# Mutating a nanobody against a bacterial Tram-like protein

The starting design was a 121-residue nanobody (VHH) that could not be placed reliably on its target, a Tram-like protein from bacteria. All structures and binding changes described here were predicted by computation, and none was observed in an experiment.

Target sequence: MNILNEAMKVLKLNLKPFDLTNLTKKKTYLCALNDENLLLIYTGKARFINKDAIFINNLANDFDLKYKYFFTKSPLCSKAKHYLEEKGFHIHAIL

Starting design: DVQLVESGGGLVQPGGSLRLSCAASGFTIGDKLMGWFRQAPGKEREFIGTITRSNGNTWYAVSEKGRFTISRDNSKNTLYLQMNSLRPEDTAVYYCARLRIPGDDEFYKYWGQGTLVTVSS

Computed backbone of the complex, before any changes:
């Protein structure tokens, strides 16, 4: 099961994959969404730090959707997690 | 009330240029994802391009080949489409829209009535 399908199963969301190539050149992110929900996934091996959280929030601001989710199986810095929670993300990290 | 009103369409000769305007009311245009679409007679609506709210970046459908430029003027709450090197196949009704998702017309939140562009000799 790829990480996108795993995230949707864990979050109990029915989402359509969205291609990010027109929004970013970074290859360590995936996106899926529906009428109300935005899911952003970090797939990189490096620890997700606050700089990455700022990037994710800026990316999410290009979507006008009611709910925002962030999912990762990568190490997640607590400062980065706090930042995204303050910006309204529902965080789900699996180690 | 959210309203979008397109203007600037008309009859133009091949190779000509037009600048379309989209006046917005009921919201601040710089705070939203905005885009342009067109629909030729008997065809499906076609994405032209979008301008992001986060940094004002633009991107365009590959078919535009650098002939079209999207811009906005936040002081006038207005979105623009500059169209150059116009061809008969550009004949269509042009719509601006407030989008929910970059480049996807199935998730329209609001869109205007359209302005007709006819490219013909």

Each step mutated the incumbent, meaning the best design so far. Numbering runs sequentially along each chain and follows no antibody scheme. Residues belong to the binder unless marked as the target's.

## The three CDR loops

Step 1 set P102T and F107L, both in CDR3, against the starting design, and predicted binding was inferior. Neither design had a dependable pose, so contacts could not explain the cost of giving up a rigid proline and an aromatic ring together. I kept the starting design.

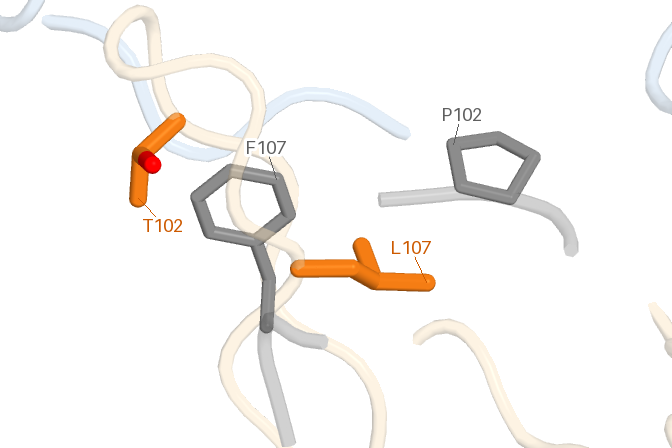
P102T and F107L, with the old binder laid onto the new pose, old side chains gray and new ones orange; target residues, blue in other close-ups, are too distant to be drawn. Dashes in these pictures mark polar contacts in a single prediction; the discussion ignores those that don't recur across predictions.

Step 2 combined R53K and W59L in CDR2 with I101V in CDR3, and computed affinity turned out about the same. Each mutation preserved charge or hydrophobic character, but with the pose still unsettled I could not tell whether they were harmless or cancelled out. None was kept.

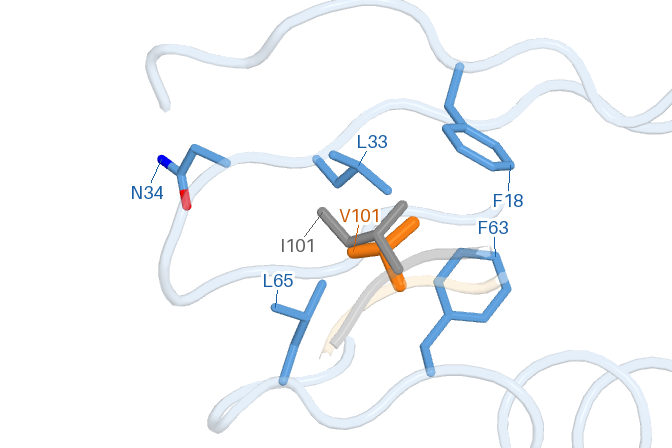
I101V beside target F18, L33, N34, F63 and L65.

Step 3 paired L33E in CDR1 with R100Y in CDR3, and one would expect this variant to bind more weakly than the incumbent. Both mutations shifted the binder's charge in the negative direction, although no trustworthy contacts were available to explain the result. The starting design stayed.

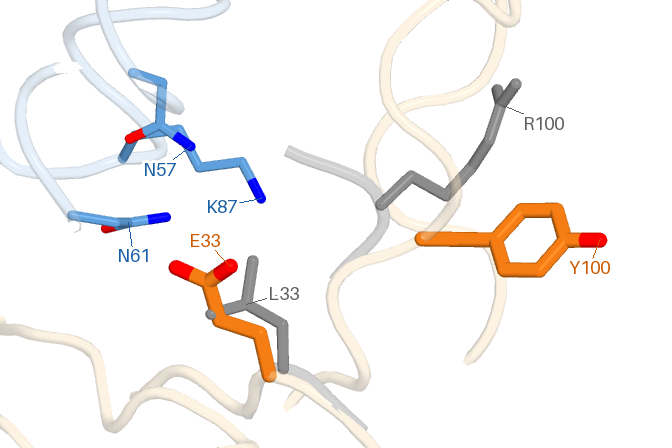
R100Y and L33E near target N57, N61 and K87, with the old binder laid onto the new pose.

Step 4 made I101V and E106W in CDR3, a variant that should, by prediction, bind more tightly than the incumbent. A defined pose emerged, with V101 resting against target F18, L33, F63 and L65, a hydrophobic patch suited to a nonpolar side chain. W106 found no lasting partner. I101V had also been part of the neutral step 2, and I could credit neither mutation alone. Both were carried forward.

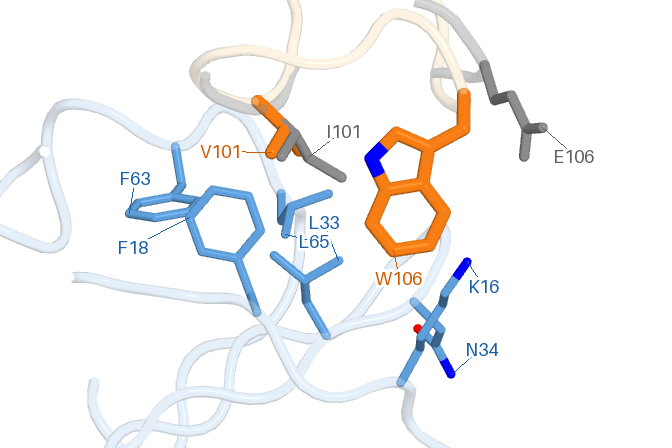
I101V and E106W with target K16, F18, L33, N34, F63 and L65.

## CDR1 position 33 and target D62

Step 5 introduced L33N alone, and the binder's modelled hold on the target was far stronger. Leucine had only grazed target D62, whereas asparagine hydrogen-bonded to its backbone. K32 also gained a salt bridge to target D64, and the S54 backbone a hydrogen bond to target D62. R53 lost its packing against target N61, as did P102 against target F18 and F63. A small amide probably suited this polar spot better and helped seat the neighbouring loops. This variant became the incumbent.

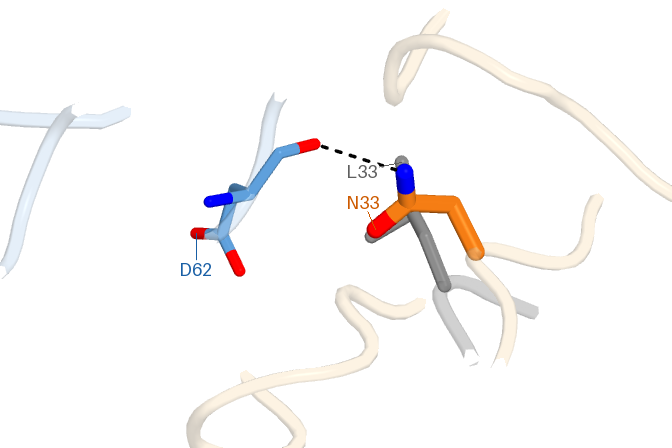
Binder mutation L33N next to target D62.

Step 6 bundled N33S, N55G and W106E, which I'd call a heavy loser for predicted binding. S33 kept the bond to the backbone of target D62, and G55 gave up only a faint contact with that residue. E106 traded tryptophan's packing against target K16, L33 and N34 for a salt bridge to that lysine. Elsewhere, R100 lost a hydrogen bond to the backbone of target D64. No single culprit stood out, and I dropped all three.

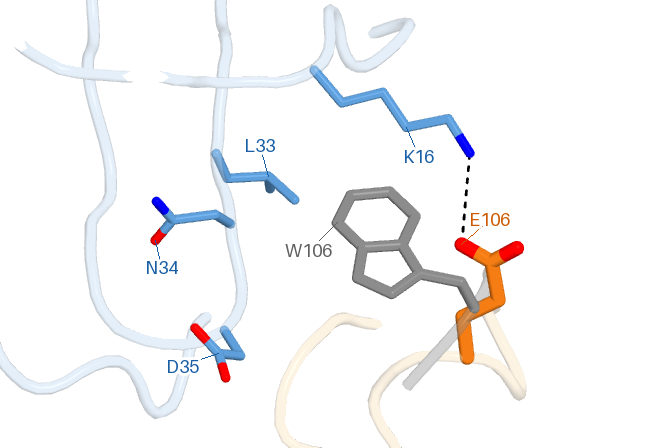
W106E with target K16, L33, N34 and D35.

Step 7 compared N33P with the incumbent, and computed binding was far inferior. Proline, which cannot donate a hydrogen bond, merely brushed target D62. The hydrogen bonds from S54 to target D62 and from R100 to the backbone of target D64 went too. I inferred that position 33 supported a wider polar network, and retained N33.

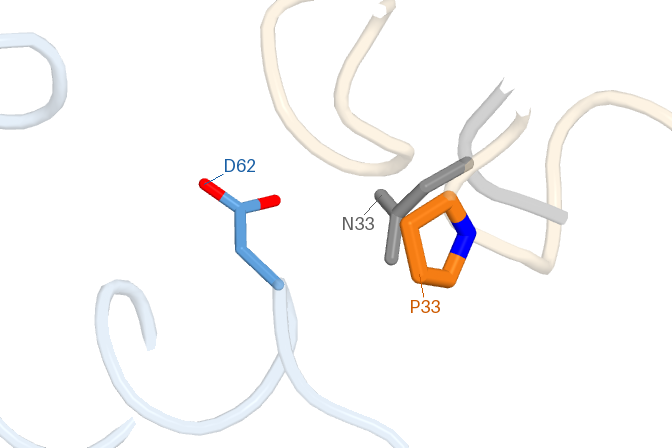
N33P next to target D62.

## CDR3 and the surface around target F63 and D64

Step 8 made R53K, R100N and P102V, and predicted affinity came out far lower. In the incumbent, R53 had bonded to the backbone of target N61, R100 to the backbones of target D35 and D64, and P102 had leaned on target D62. The variant could no longer be placed reliably, perhaps because several supports changed at once. It was discarded.

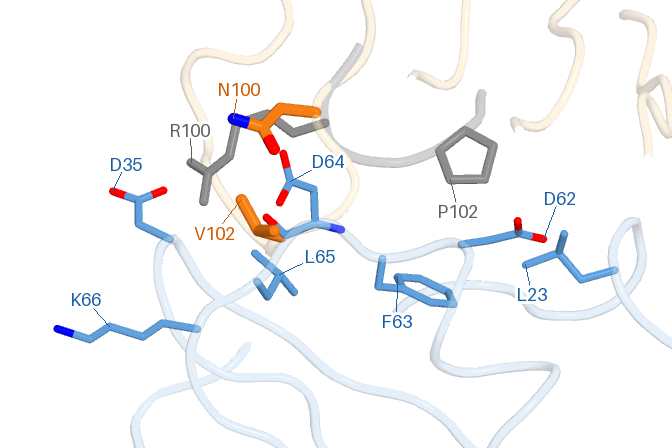
R100N and P102V, with the variant laid onto the earlier pose, among target L23, D35, D62, F63, D64, L65 and K66.

Step 9 tried N33K, R100N and W106I, a combination expected to bind much more weakly than the incumbent. Again the pose became uncertain. The replaced residues had supplied hydrogen bonds to the target backbone and, for W106, packing against target K16, L33 and N34. R100N was shared with step 8, which made it a suspect without isolating it. The incumbent stood.

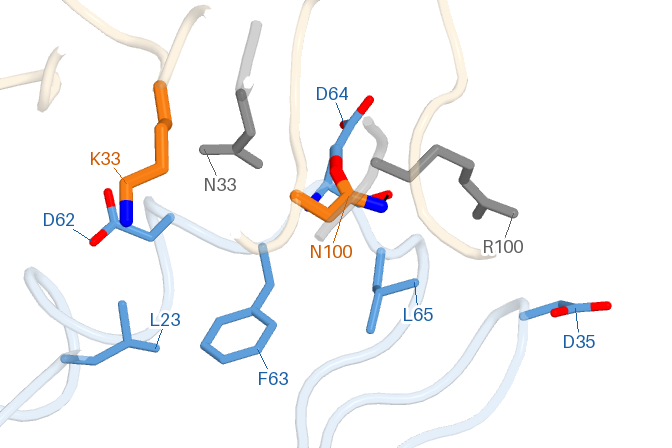
R100N and N33K with target L23, D35, D62, F63, D64 and L65.

Step 10 paired V101R with F107Y, which should, as modelled, bind far less tightly than the incumbent. R101 still lay against target F18, L33 and F63, but brought a charge into that hydrophobic patch. Y107 lost the contacts phenylalanine had made with target L33, N34, D35 and L65. Burying the charge or accommodating the extra hydroxyl could each have been costly. Neither mutation was kept.

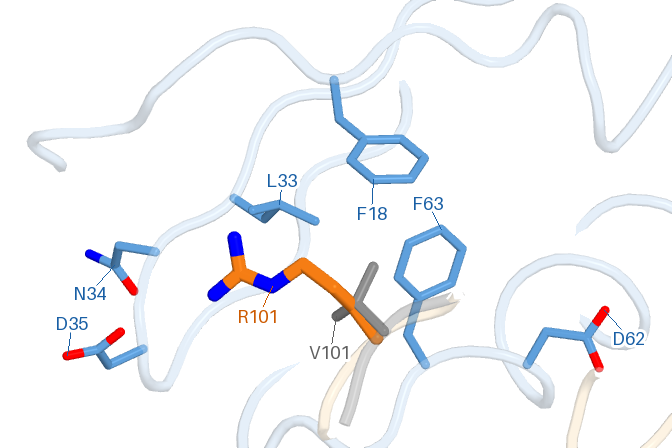
V101R among target F18, L33, N34, D35, D62 and F63.

## CDR2, the target helix and the adjoining hydrophobic patch

Step 11 combined R53Q, N57I and W106E, and the predicted hold on the target was stronger. Q53 kept the hydrogen bond to the backbone of target N61, while its packing moved from target D64 to D62. I57 reached target L23, a nonpolar partner, where asparagine had made no stable contact. E106 exchanged tryptophan's packing for a salt bridge to target K16.

CDR2 also rearranged its bonds along the target helix. T52 gained one to target D62 and N55 one to the backbone of target N58, while S54 lost one to target D62. The gain belonged to the set, since W106E had also appeared in the unfavourable step 6. All three mutations entered the incumbent.

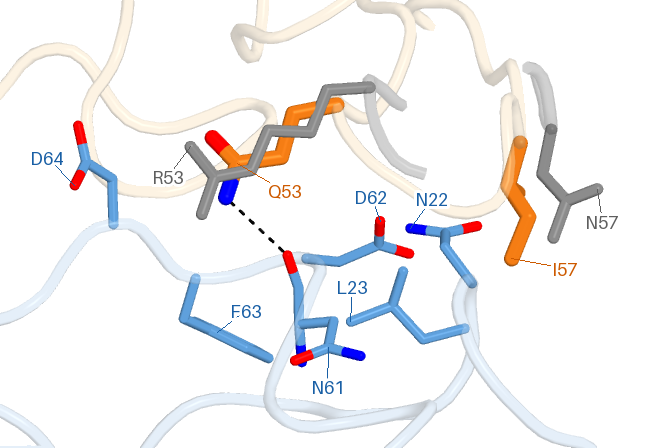
R53Q and N57I with target N22, L23, N61, D62, F63 and D64.

Step 12 tested N55G alone, and I'd call it a loser for modelled binding. N55 had bonded to the backbone of target N58 and held target D62 through both its side chain and its backbone. Glycine maintained none of this, presumably because it lacked the amide and loosened the loop. N55 stayed.

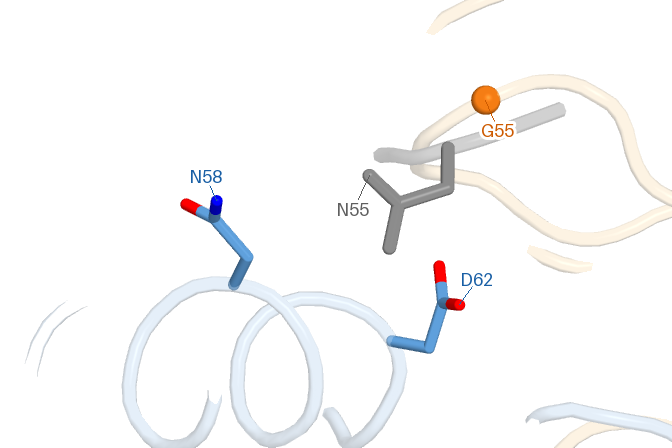
N55G beside target N58 and D62.

Step 13 set V101N against the incumbent, and its predicted binding was far inferior. Asparagine still touched target F63 and L65 but lost target F18 and L33. The D104 salt bridge and F107 packing at target K16 also disappeared. Since the two side chains are similar in size, polarity in a hydrophobic patch seemed the likely problem. I kept V101.

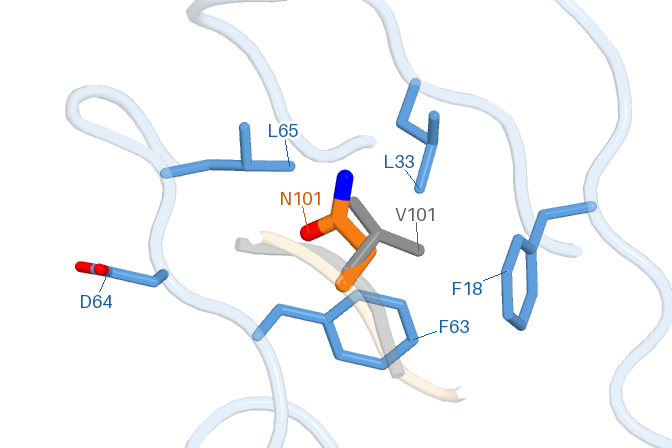
V101N with target F18, L33, F63, D64 and L65.

Step 14 restored two starting residues through N33L and Q53R, and computed affinity turned out much lower. Binder L33 lost the hydrogen bond to the backbone of target D62, while R53 preserved the one to target N61. T52 and N55 lost the bonds gained in step 11. This agreed with the value of asparagine in step 5, though arginine could have contributed. Both reversions were rejected.

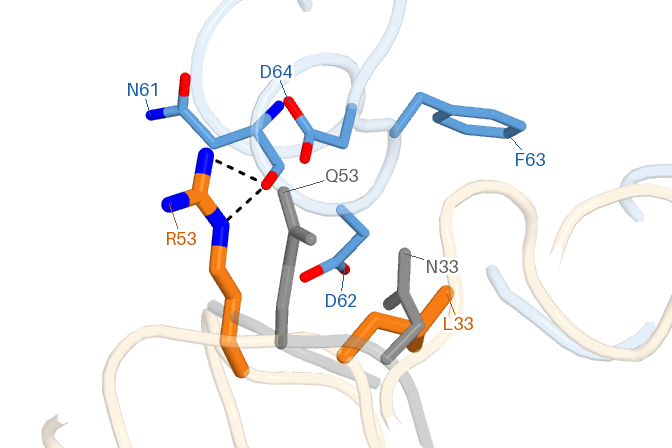
Q53R and N33L beside target N61, D62, F63 and D64.

Step 15 brought in N55K, I57L and V101W, and one would expect weaker binding than the incumbent's. K55 lost the bonds to target N58 and D62, and L57 left target L23 for a glancing contact with target N22. W101 still met the same hydrophobic residues as valine. The drop was milder than with V101N, hinting that the patch tolerated bulk better than polarity, although the accompanying mutations blurred that comparison. None was adopted.

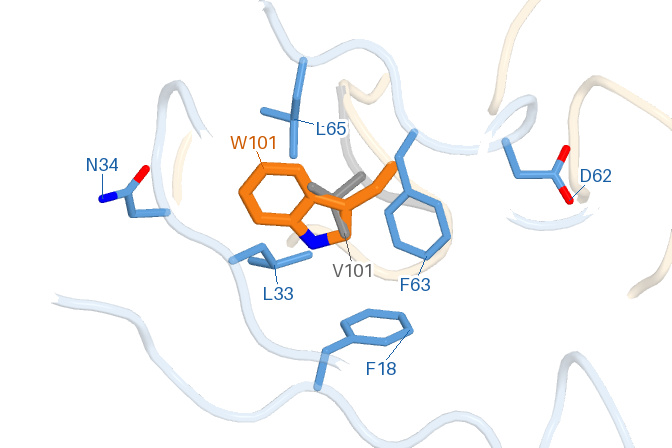
V101W among target F18, L33, N34, D62, F63 and L65.

## Loop contacts along target N61 to D64

Step 16 made Q53H, which should, by the calculation, bind far less tightly than the incumbent. Like glutamine, histidine bonded to the backbone of target N61 and rested against target D62, and P102 even gained a contact with the latter. The contacts did not explain so large a loss. Q53 remained.

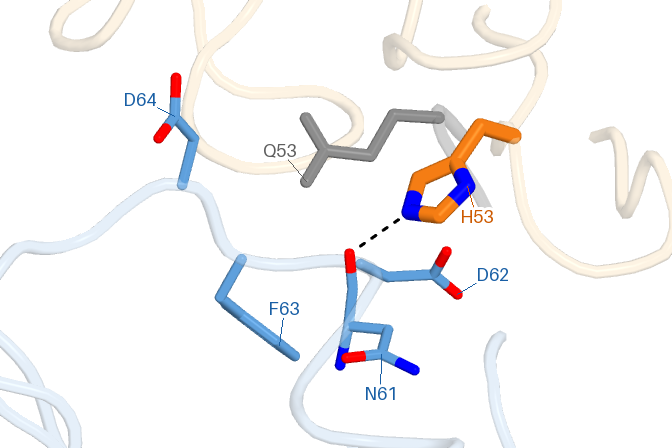
Q53H with target N61, D62, F63 and D64.

Step 17 combined N33P, D104Y and D105E, and the modelled hold was far weaker. P33 lay against target F63 and D64 but lost the bond to the backbone of target D62. Y104 exchanged a salt bridge to target K16 for packing against target F18, while position 105 stayed without a regular partner. New packing apparently failed to replace the polar bonds, and N33P alone had already been costly in step 7. The set was dropped.

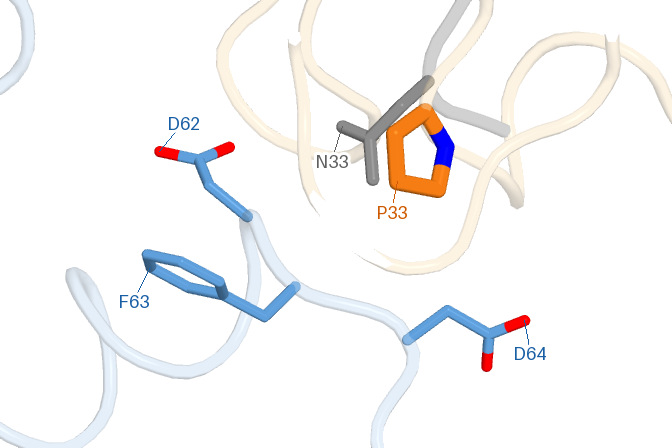
N33P beside target D62, F63 and D64.

Step 18 isolated Q53R, which I'd call a loser for predicted binding. Arginine kept the bond to the backbone of target N61 and added one to that of target F63, plus a salt bridge to target D64. Its packing shifted from target D62 to D64. The cost of ordering and desolvating a long charged side chain may have outweighed the additions. The loss was smaller than in step 14, suggesting that N33L had done harm there. I retained Q53.

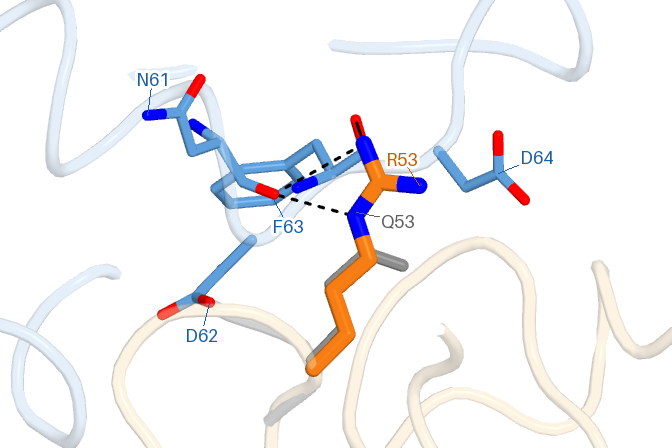
Q53R with target N61, D62, F63 and D64.

Step 19 compared P102W with the incumbent, and computed binding was far inferior. Proline had sat against target F63, whereas the tryptophan variant had no dependable pose. A bulky ring may not have fitted, or CDR3 may have needed proline's restraint on its backbone. P102 stayed.

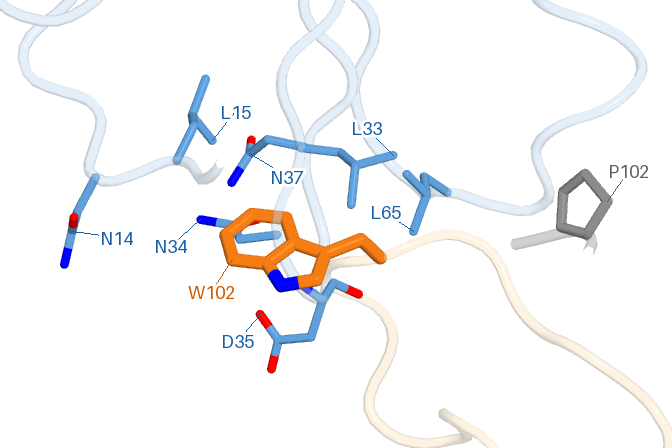
P102W, with the variant laid onto the earlier pose, near target N14, L15, L33, N34, D35, N37 and L65.

## The whole interface

The best design was the incumbent from step 11, carrying L33N, R53Q, N57I and I101V, with position 106 back at its original glutamate. It had a confidently modelled interface and was predicted to bind far better than the start.

Final design: DVQLVESGGGLVQPGGSLRLSCAASGFTIGDKNMGWFRQAPGKEREFIGTITQSNGITWYAVSEKGRFTISRDNSKNTLYLQMNSLRPEDTAVYYCARLRVPGDDEFYKYWGQGTLVTVSS

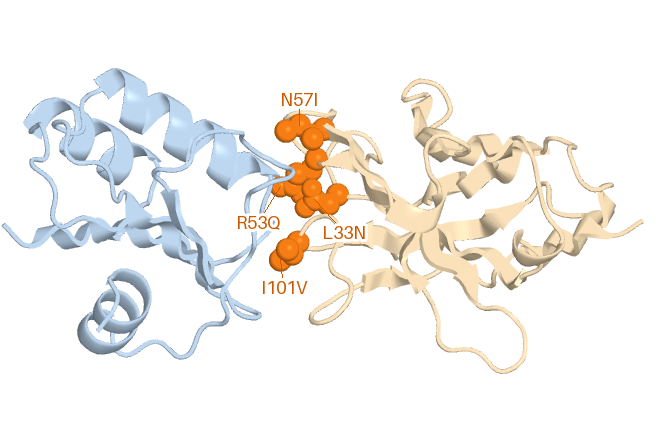
The final complex, with the target pale blue, the binder pale orange and side chains that differ from the start as orange spheres.

The predictions favoured neutral hydrogen-bonding side chains facing the target helix at N58, N61 and D62. Single mutations supported the amides N33, Q53 and N55, each of which bonded to the target backbone, while T52 and S54 completed the network around target D62.

They also favoured a nonpolar residue such as V101 against target F18, L33, F63 and L65, with proline beside it at 102. Other contacts were never tested singly: I57 and W59 on target L23, R100 along the backbone of target D64, F107 against target L33 to D35, and the acidic D104 and E106 paired with target K16.

The changes to avoid, on these predictions, were leucine or proline at 33, histidine or arginine at 53, glycine at 55, tryptophan at 102, and polar or probably charged residues at 101. Extra contacts, even a salt bridge, did not guarantee better predicted binding.